Engineer: This site asks a binder to cover hydrophobic side chains on exposed strands while satisfying the asparagines, threonines and charged residues among them. The target is a DUF4249 family protein from Persicobacter, and the binder is a helical minibinder of 79 residues.

Target: MVGMTFLGLSSCDTCSDCGPEQTNPYVVLNFFENQEGTPSVRLMATAYGIKDDGSLSDEFGIEDSVTTMNLPLDMNTPRAKYRLEVIKKRGEVELQPIEFDFELTYDLTETLDPRNIVRVVATNVKPEGEPSNGNDKVRSFEVICNDESADCISEHTNVNIVFILN

Starting binder: SERIRRLERFVEDLEEYARTGVYDDEEVRRRALAAGFPEDAAEELVAGAAVGTPEEKRRYFRNKAKVLEHFVRVLERDQ

Predicted structure:
Amino acid sequence: MVGMTFLGLSSCDTCSDCGPEQTNPYVVLNFFENQEGTPSVRLMATAYGIKDDGSLSDEFGIEDSVTTMNLPLDMNTPRAKYRLEVIKKRGEVELQPIEFDFELTYDLTETLDPRNIVRVVATNVKPEGEPSNGNDKVRSFEVICNDESADCISEHTNVNIVFILN
Amino acid sequence: SERIRRLERFVEDLEEYARTGVYDDEEVRRRALAAGFPEDAAEELVAGAAVGTPEEKRRYFRNKAKVLEHFVRVLERDQ
């Protein structure tokens, strides 16, 4: 290495973590209410990641007055835990808050986009266990692959999670 | 159950919109309301269909149909 160089810098700004990222892998959360006459609900939702030590990440998803929410997957591990805080709405009235944790497992898979660029996607997305602290508040937690492929690739809104709230 | 029948009818409507690509915003809103959707949820559904290519719109309706069908199946299990 040239320890004293007035001519050039030694580093290229190549980042070993900088793969081609054409799309952020995510799943779509869908919220329904079990109450009669309300097959869909609008709500305020806040999402956090839960770290291995049990602490929360900075909040990374805040949606107001939505029936769905996009939830990014952790592309560094084949699993992710989340805390979701949901406030159901009826018009301008905010109902009782619901808080619950849930976990997803999946495979991290390399694939080629139409330009033959390698990207990492999540496949085989599955729920892990039951939502915690929310069993009385969350009736259903299921993963649906909309385009009937067994791949459950987290692209193009293909992977949906259904929560039915009590 | 009348609630379940209305929702199943709406699933069929959404599947038809996805298959044909033919729909009208007022019809979608009206049918969503008849199925029991609150007005603001029906408006969100219509707004979501308003953007995109024809193929993206068909995919939008297919996705909505599959999610709603799942909700209906859960309700049926509880009967």

Analyst: The structures and outcomes discussed here are model predictions, plausible but unverified by experiment. Each trial is compared with the template, the best design up to that point.

Engineer: What does V67Y do on the binder's fourth helix?

Analyst: It ranks lower. Valine rests against target N30, F32 and N160. Tyrosine also reaches I144 and V162 and hydrogen bonds to N146 and N160, but binder N63 loses its bond to target T157. The ring may be too bulky despite its added contacts.

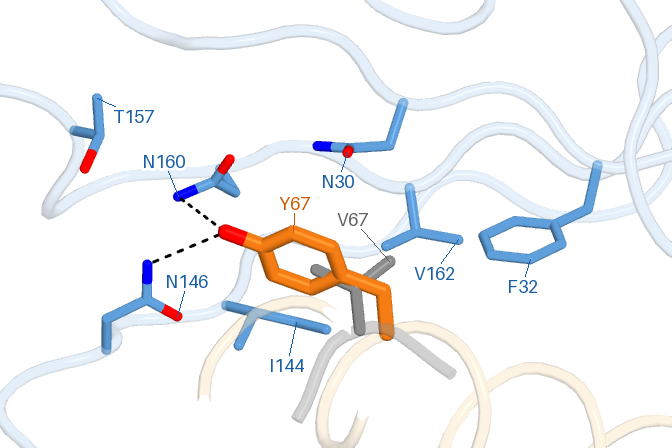
V67Y, with the old side chain gray and the new one orange, among blue target residues including N30, F32, N146 and N160. Here and below, any dashes link polar atoms that lie close in one sampled model; the text counts only contacts that most of the models share.

Engineer: And A41M with D78Y?

Analyst: The pair is predicted to be harmless, with no gain, so the template stays. On helix 3, methionine lies against target S40, V41, R42 and T67, where alanine only grazes S40 and R42. However, binder D40 loses packing against target R42, and binder E44 loses its bonds to target T67. Y78 still touches target R139 but gives up the salt bridge. Gains and losses may cancel.

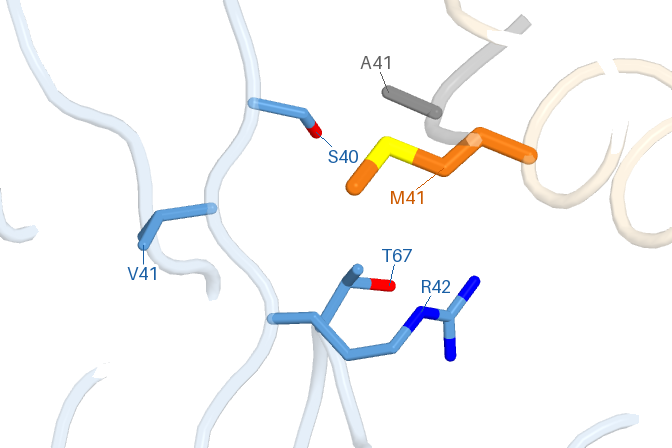
A41M beside target S40, V41, R42 and T67.

Engineer: What about V67R?

Analyst: It is predicted to bind worse. Arginine hydrogen bonds to target N30 and N160 but abandons valine's contact with F32. Bonds from binder E44 to the target T67 backbone and from binder N63 to target T157 also go. Again, a long side chain seems to fit poorly.

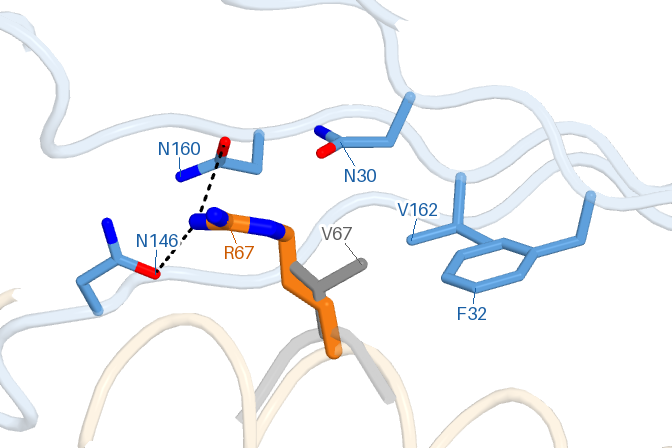
V67R near target N30, F32 and N160.

Engineer: How do N63M and V67N fare together?

Analyst: The modelled interface improves, and both enter the template. Binder N67 hydrogen bonds to target N30 and N160, keeps valine's contact with F32 and adds V162. A compact amide plausibly satisfies the target's amides without crowding them. Binder M63 gives up hydrogen bonds to target N146 and T157 and lies along N146 and N160. Neither edit can be credited alone.

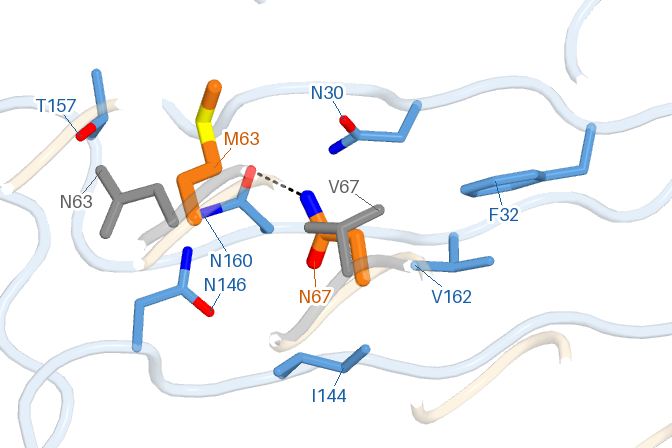
V67N and N63M with target N30, F32, N146, T157 and N160.

Engineer: What follows from M63R with D78E?

Analyst: The combination is computed to be unfavorable. R63 keeps methionine's contacts with target N146 and N160 and adds T157, while E78 preserves the salt bridge to target R139. Elsewhere, binder R3, P38 and F71 lose contacts with the target loop from E36 to T38. Those losses may matter, but the responsible edit is unclear.

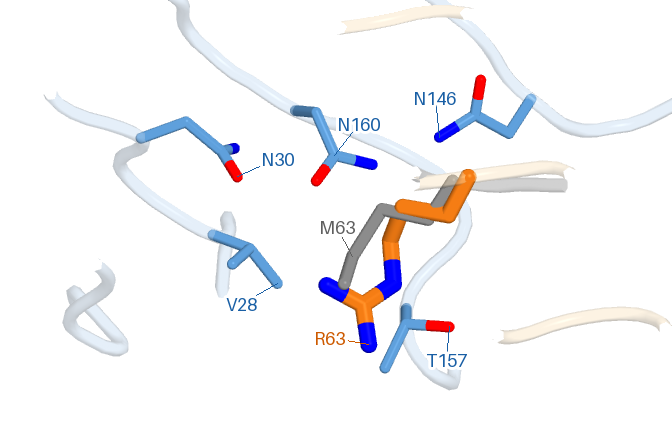
M63R beside target N146, T157 and N160.

Engineer: And L68Y with F71I?

Analyst: This ranks far lower, and the binder has no reliable placement. In the template, L68 only brushes target F32, while F71 lies against target F32, E33, G37 and I164. Losing that aromatic cover, crowding at position 68, or both could be responsible.

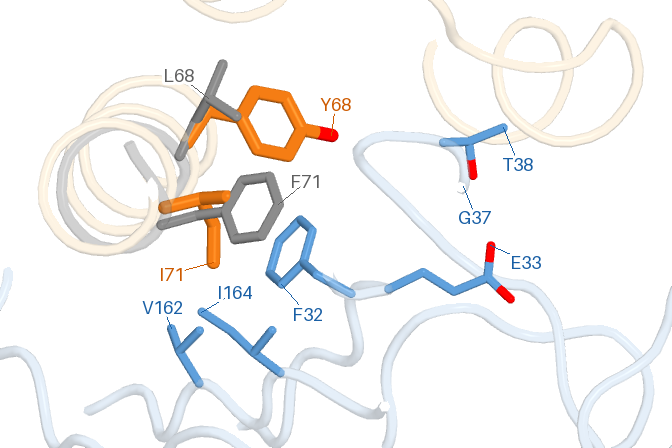
F71I and L68Y near target F32, E33, G37 and I164.

Engineer: What does F37R do in the binder's loop?

Analyst: It is predicted to bind better and is carried forward. Phenylalanine touches target P39, whereas arginine lies against target F32. Binder R3 gains a bond to the target E33 backbone, binder P38 moves from target T38 to S40, and binder D40 bonds to target S65, although some contacts with target E36 and G37 go. Arginine suits aromatic neighbors, but the benefit could also come from this wider resettling.

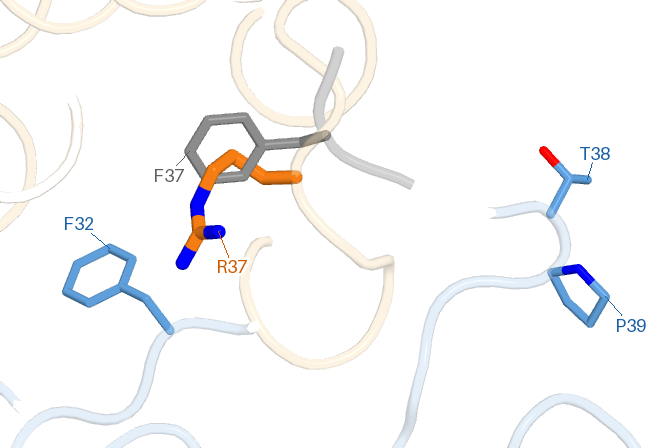
F37R with target F32, T38 and P39.

Engineer: How about R3S with L75M?

Analyst: The modelled interface deteriorates sharply. On helix 1, R3 hydrogen bonds to the backbone of target E33 and N34, while serine bonds only to E36. M75 meets target Q35 and E36, where leucine just skims N34. Other contacts form, but binder P38 and E44 lose packing on target S40 and T68. The lost backbone bonds may matter, though the edits are not separated.

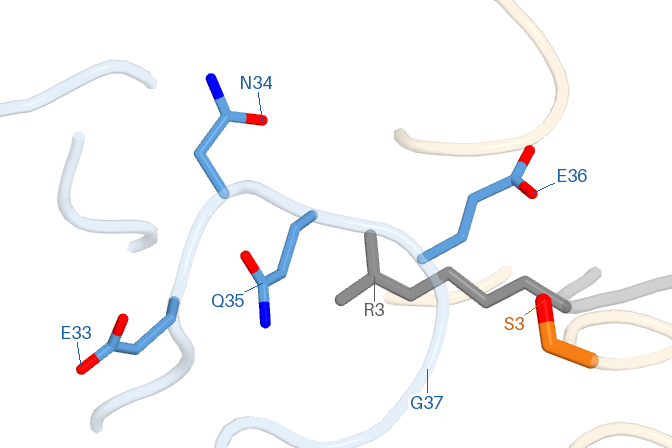
R3S beside target E33, N34 and E36.

Engineer: What happens with E44A on helix 3?

Analyst: It is predicted to be very harmful. Glutamate hydrogen bonds to target T67 and T68, including the T68 backbone. Alanine's methyl group cannot do that, and no dependable complex emerges, suggesting that these bonds anchor the helix.

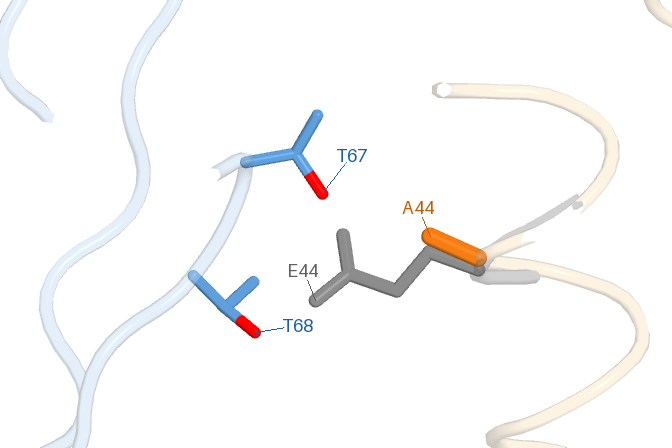
E44A laid onto the earlier design's pose, beside target T67 and T68.

Engineer: And D78K, near the binder's C terminus?

Analyst: Predicted binding is far worse. Aspartate forms a salt bridge with target R139, while the lysine variant cannot be placed with confidence. Repulsion between positive charges is a likely cause, since uncharged tyrosine is tolerated here alongside A41M.

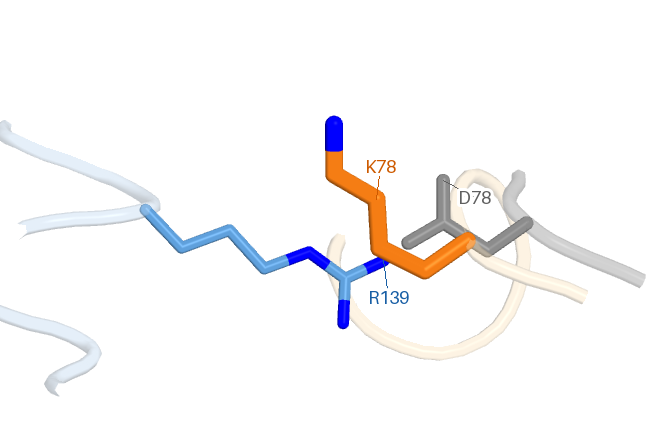
D78K laid onto the earlier design's pose, beside target R139.

Engineer: What about N67Y with V74L?

Analyst: They are computed to be strongly unfavorable, leaving the binding geometry uncertain. In the template, N67 bonds to target N30 and N160, and V74 fits against target R139 and I164. Both replacements are larger, so either could disturb the seating of helix 4.

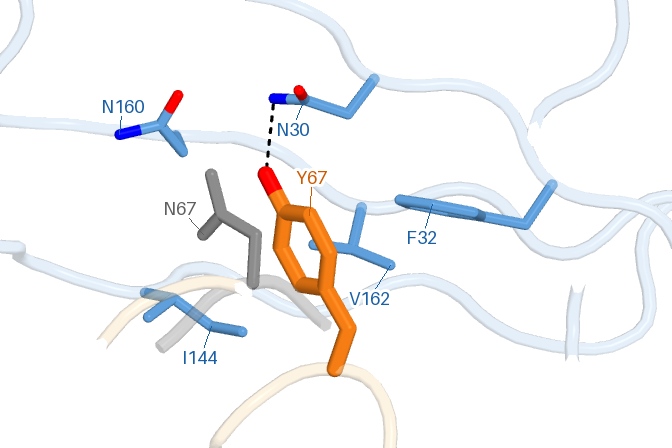
N67Y among target N30, F32, I144, N160 and V162.

Engineer: What does R77E do?

Analyst: It ranks higher and joins the template. Arginine has no persistent partner on the target, and glutamate only grazes target R139, while binder M63 gains contact with target I144. Removing a positive charge near R139 may help, but the direct contacts explain little.

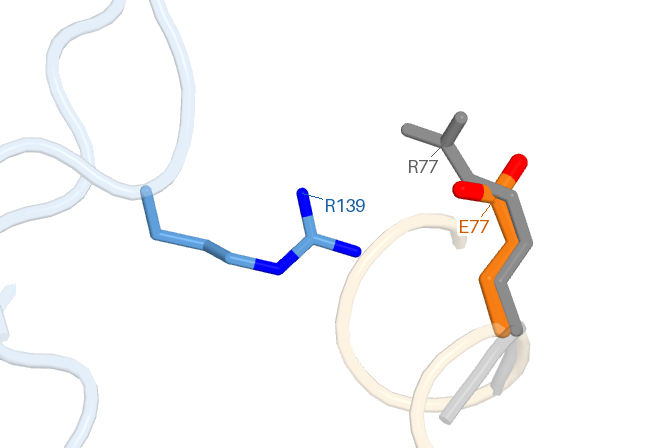
R77E near target R139.

Engineer: How does H70Y fare on the same helix?

Analyst: It is predicted to be harmful. Tyrosine keeps histidine's hydrogen bond to target S140 and its contacts with E142, I144 and V162, and adds N160. Yet binder P38 loses target S40, and binder M63 loses target C145. The larger ring may shift the binder at their expense.

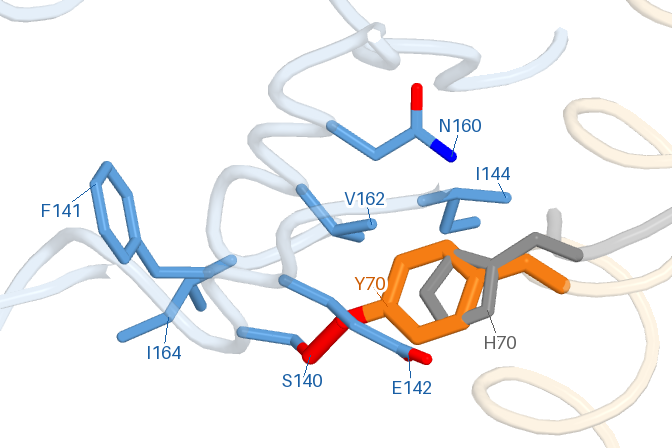
H70Y with target S140, E142, I144, N160 and V162.

Engineer: And K64E?

Analyst: The design ranks far lower, with no trustworthy docking arrangement. Lysine makes only glancing contact with target N30 and T68, which does not explain so large an effect. The charge reversal may upset local electrostatics or the binder's own fold.

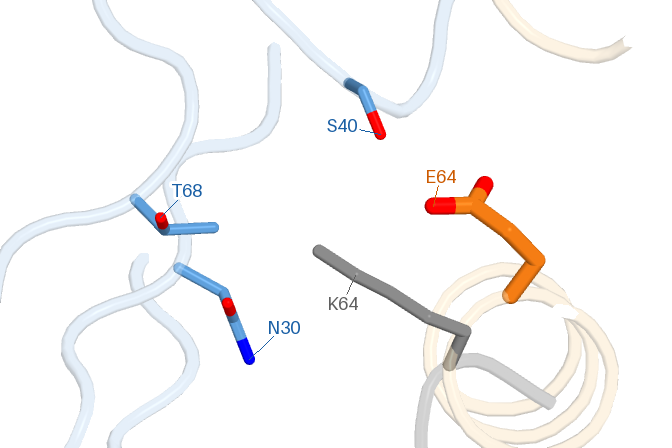
K64E near target N30, S40 and T68.

Engineer: What comes of N67Y with L68F?

Analyst: The pair is predicted to bind far worse, and its contacts cannot be assigned reliably. It removes the amide that bonds to target N30 and N160 and enlarges a leucine at the edge of target F32. Every trial with tyrosine at binder position 67 ranks lower, though L68F may contribute here.

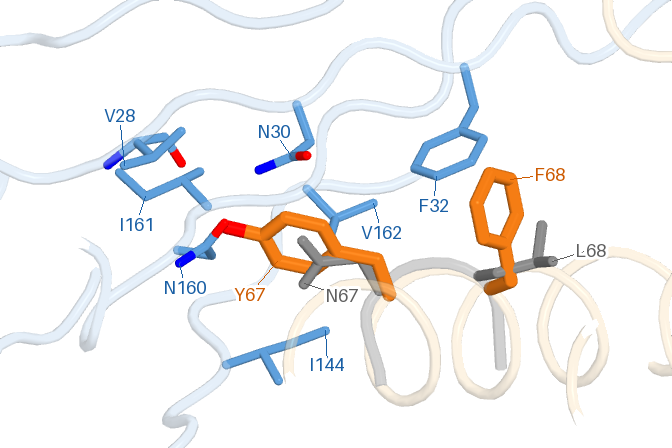
N67Y and L68F laid onto the earlier design's pose, near target N30, F32, N160 and V162.

Engineer: What about E77A?

Analyst: The ranking is essentially unchanged, and the template keeps E77. Alanine loses the faint contact with target R139, and binder M63 loses target C145. This suggests that R77E helps mainly by removing arginine, with little owed to the added acid.

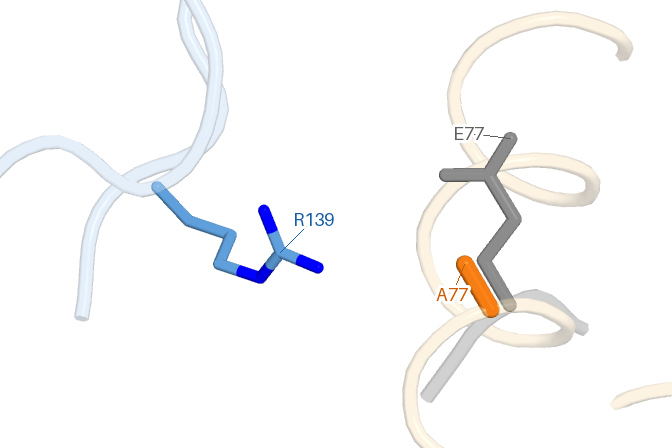
E77A near target R139.

Engineer: And V74Q?

Analyst: It is computed to be highly unfavorable. Valine sits against target R139 and I164, while the glutamine variant has no well-defined bound position. A longer, polar side chain probably suits this close, hydrophobic contact poorly.

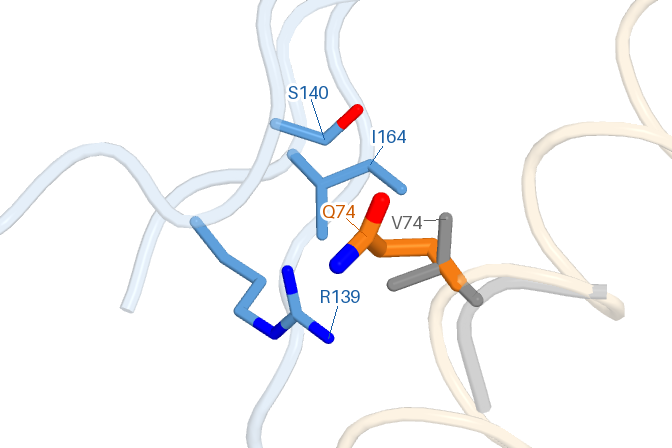
V74Q laid onto the earlier design's pose, with target R139, S140 and I164.

Engineer: Which design is best overall?

Analyst: The one carrying F37R, N63M, V67N and R77E. It ranks far higher than the start, and its interface is predicted with confidence.

Final binder: SERIRRLERFVEDLEEYARTGVYDDEEVRRRALAAGRPEDAAEELVAGAAVGTPEEKRRYFRMKAKNLEHFVRVLEEDQ

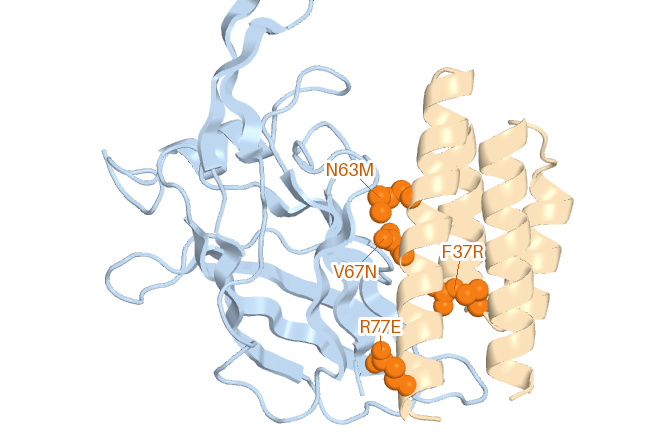
The whole final complex, with the target pale blue, the binder pale orange and the side chains changed by F37R, N63M, V67N and R77E as orange spheres.

Engineer: So what does this target want from a binder?

Analyst: The predictions favor a helix laid across its strands with closely fitted side chains. On the binder, that means a compact amide at 67 for target N30 and N160, together with methionine at 63 along target I144 to N146. Histidine at 70 reaches target S140, and a small hydrophobic residue at 74 meets target I164. Phenylalanine at 71 covers target F32 and I164, although no single edit isolates its value.

Around that core, the predictions favor binder R37 against target F32 and binder E44 bonded to target T67 and T68. Binder D40 and D78 pair with target R42 and R139, and binder R3 holds the backbone of target E33 and N34.

They disfavor long or bulky residues at binder position 67, tyrosine at 70, glutamine at 74, alanine at 44, glutamate at 64, and positive charge at 77 or 78. Aromatics at 68 are suspect, though seen only in paired edits. Extra contacts from a larger side chain often come with losses elsewhere, so each edit needs judging across the whole modelled interface.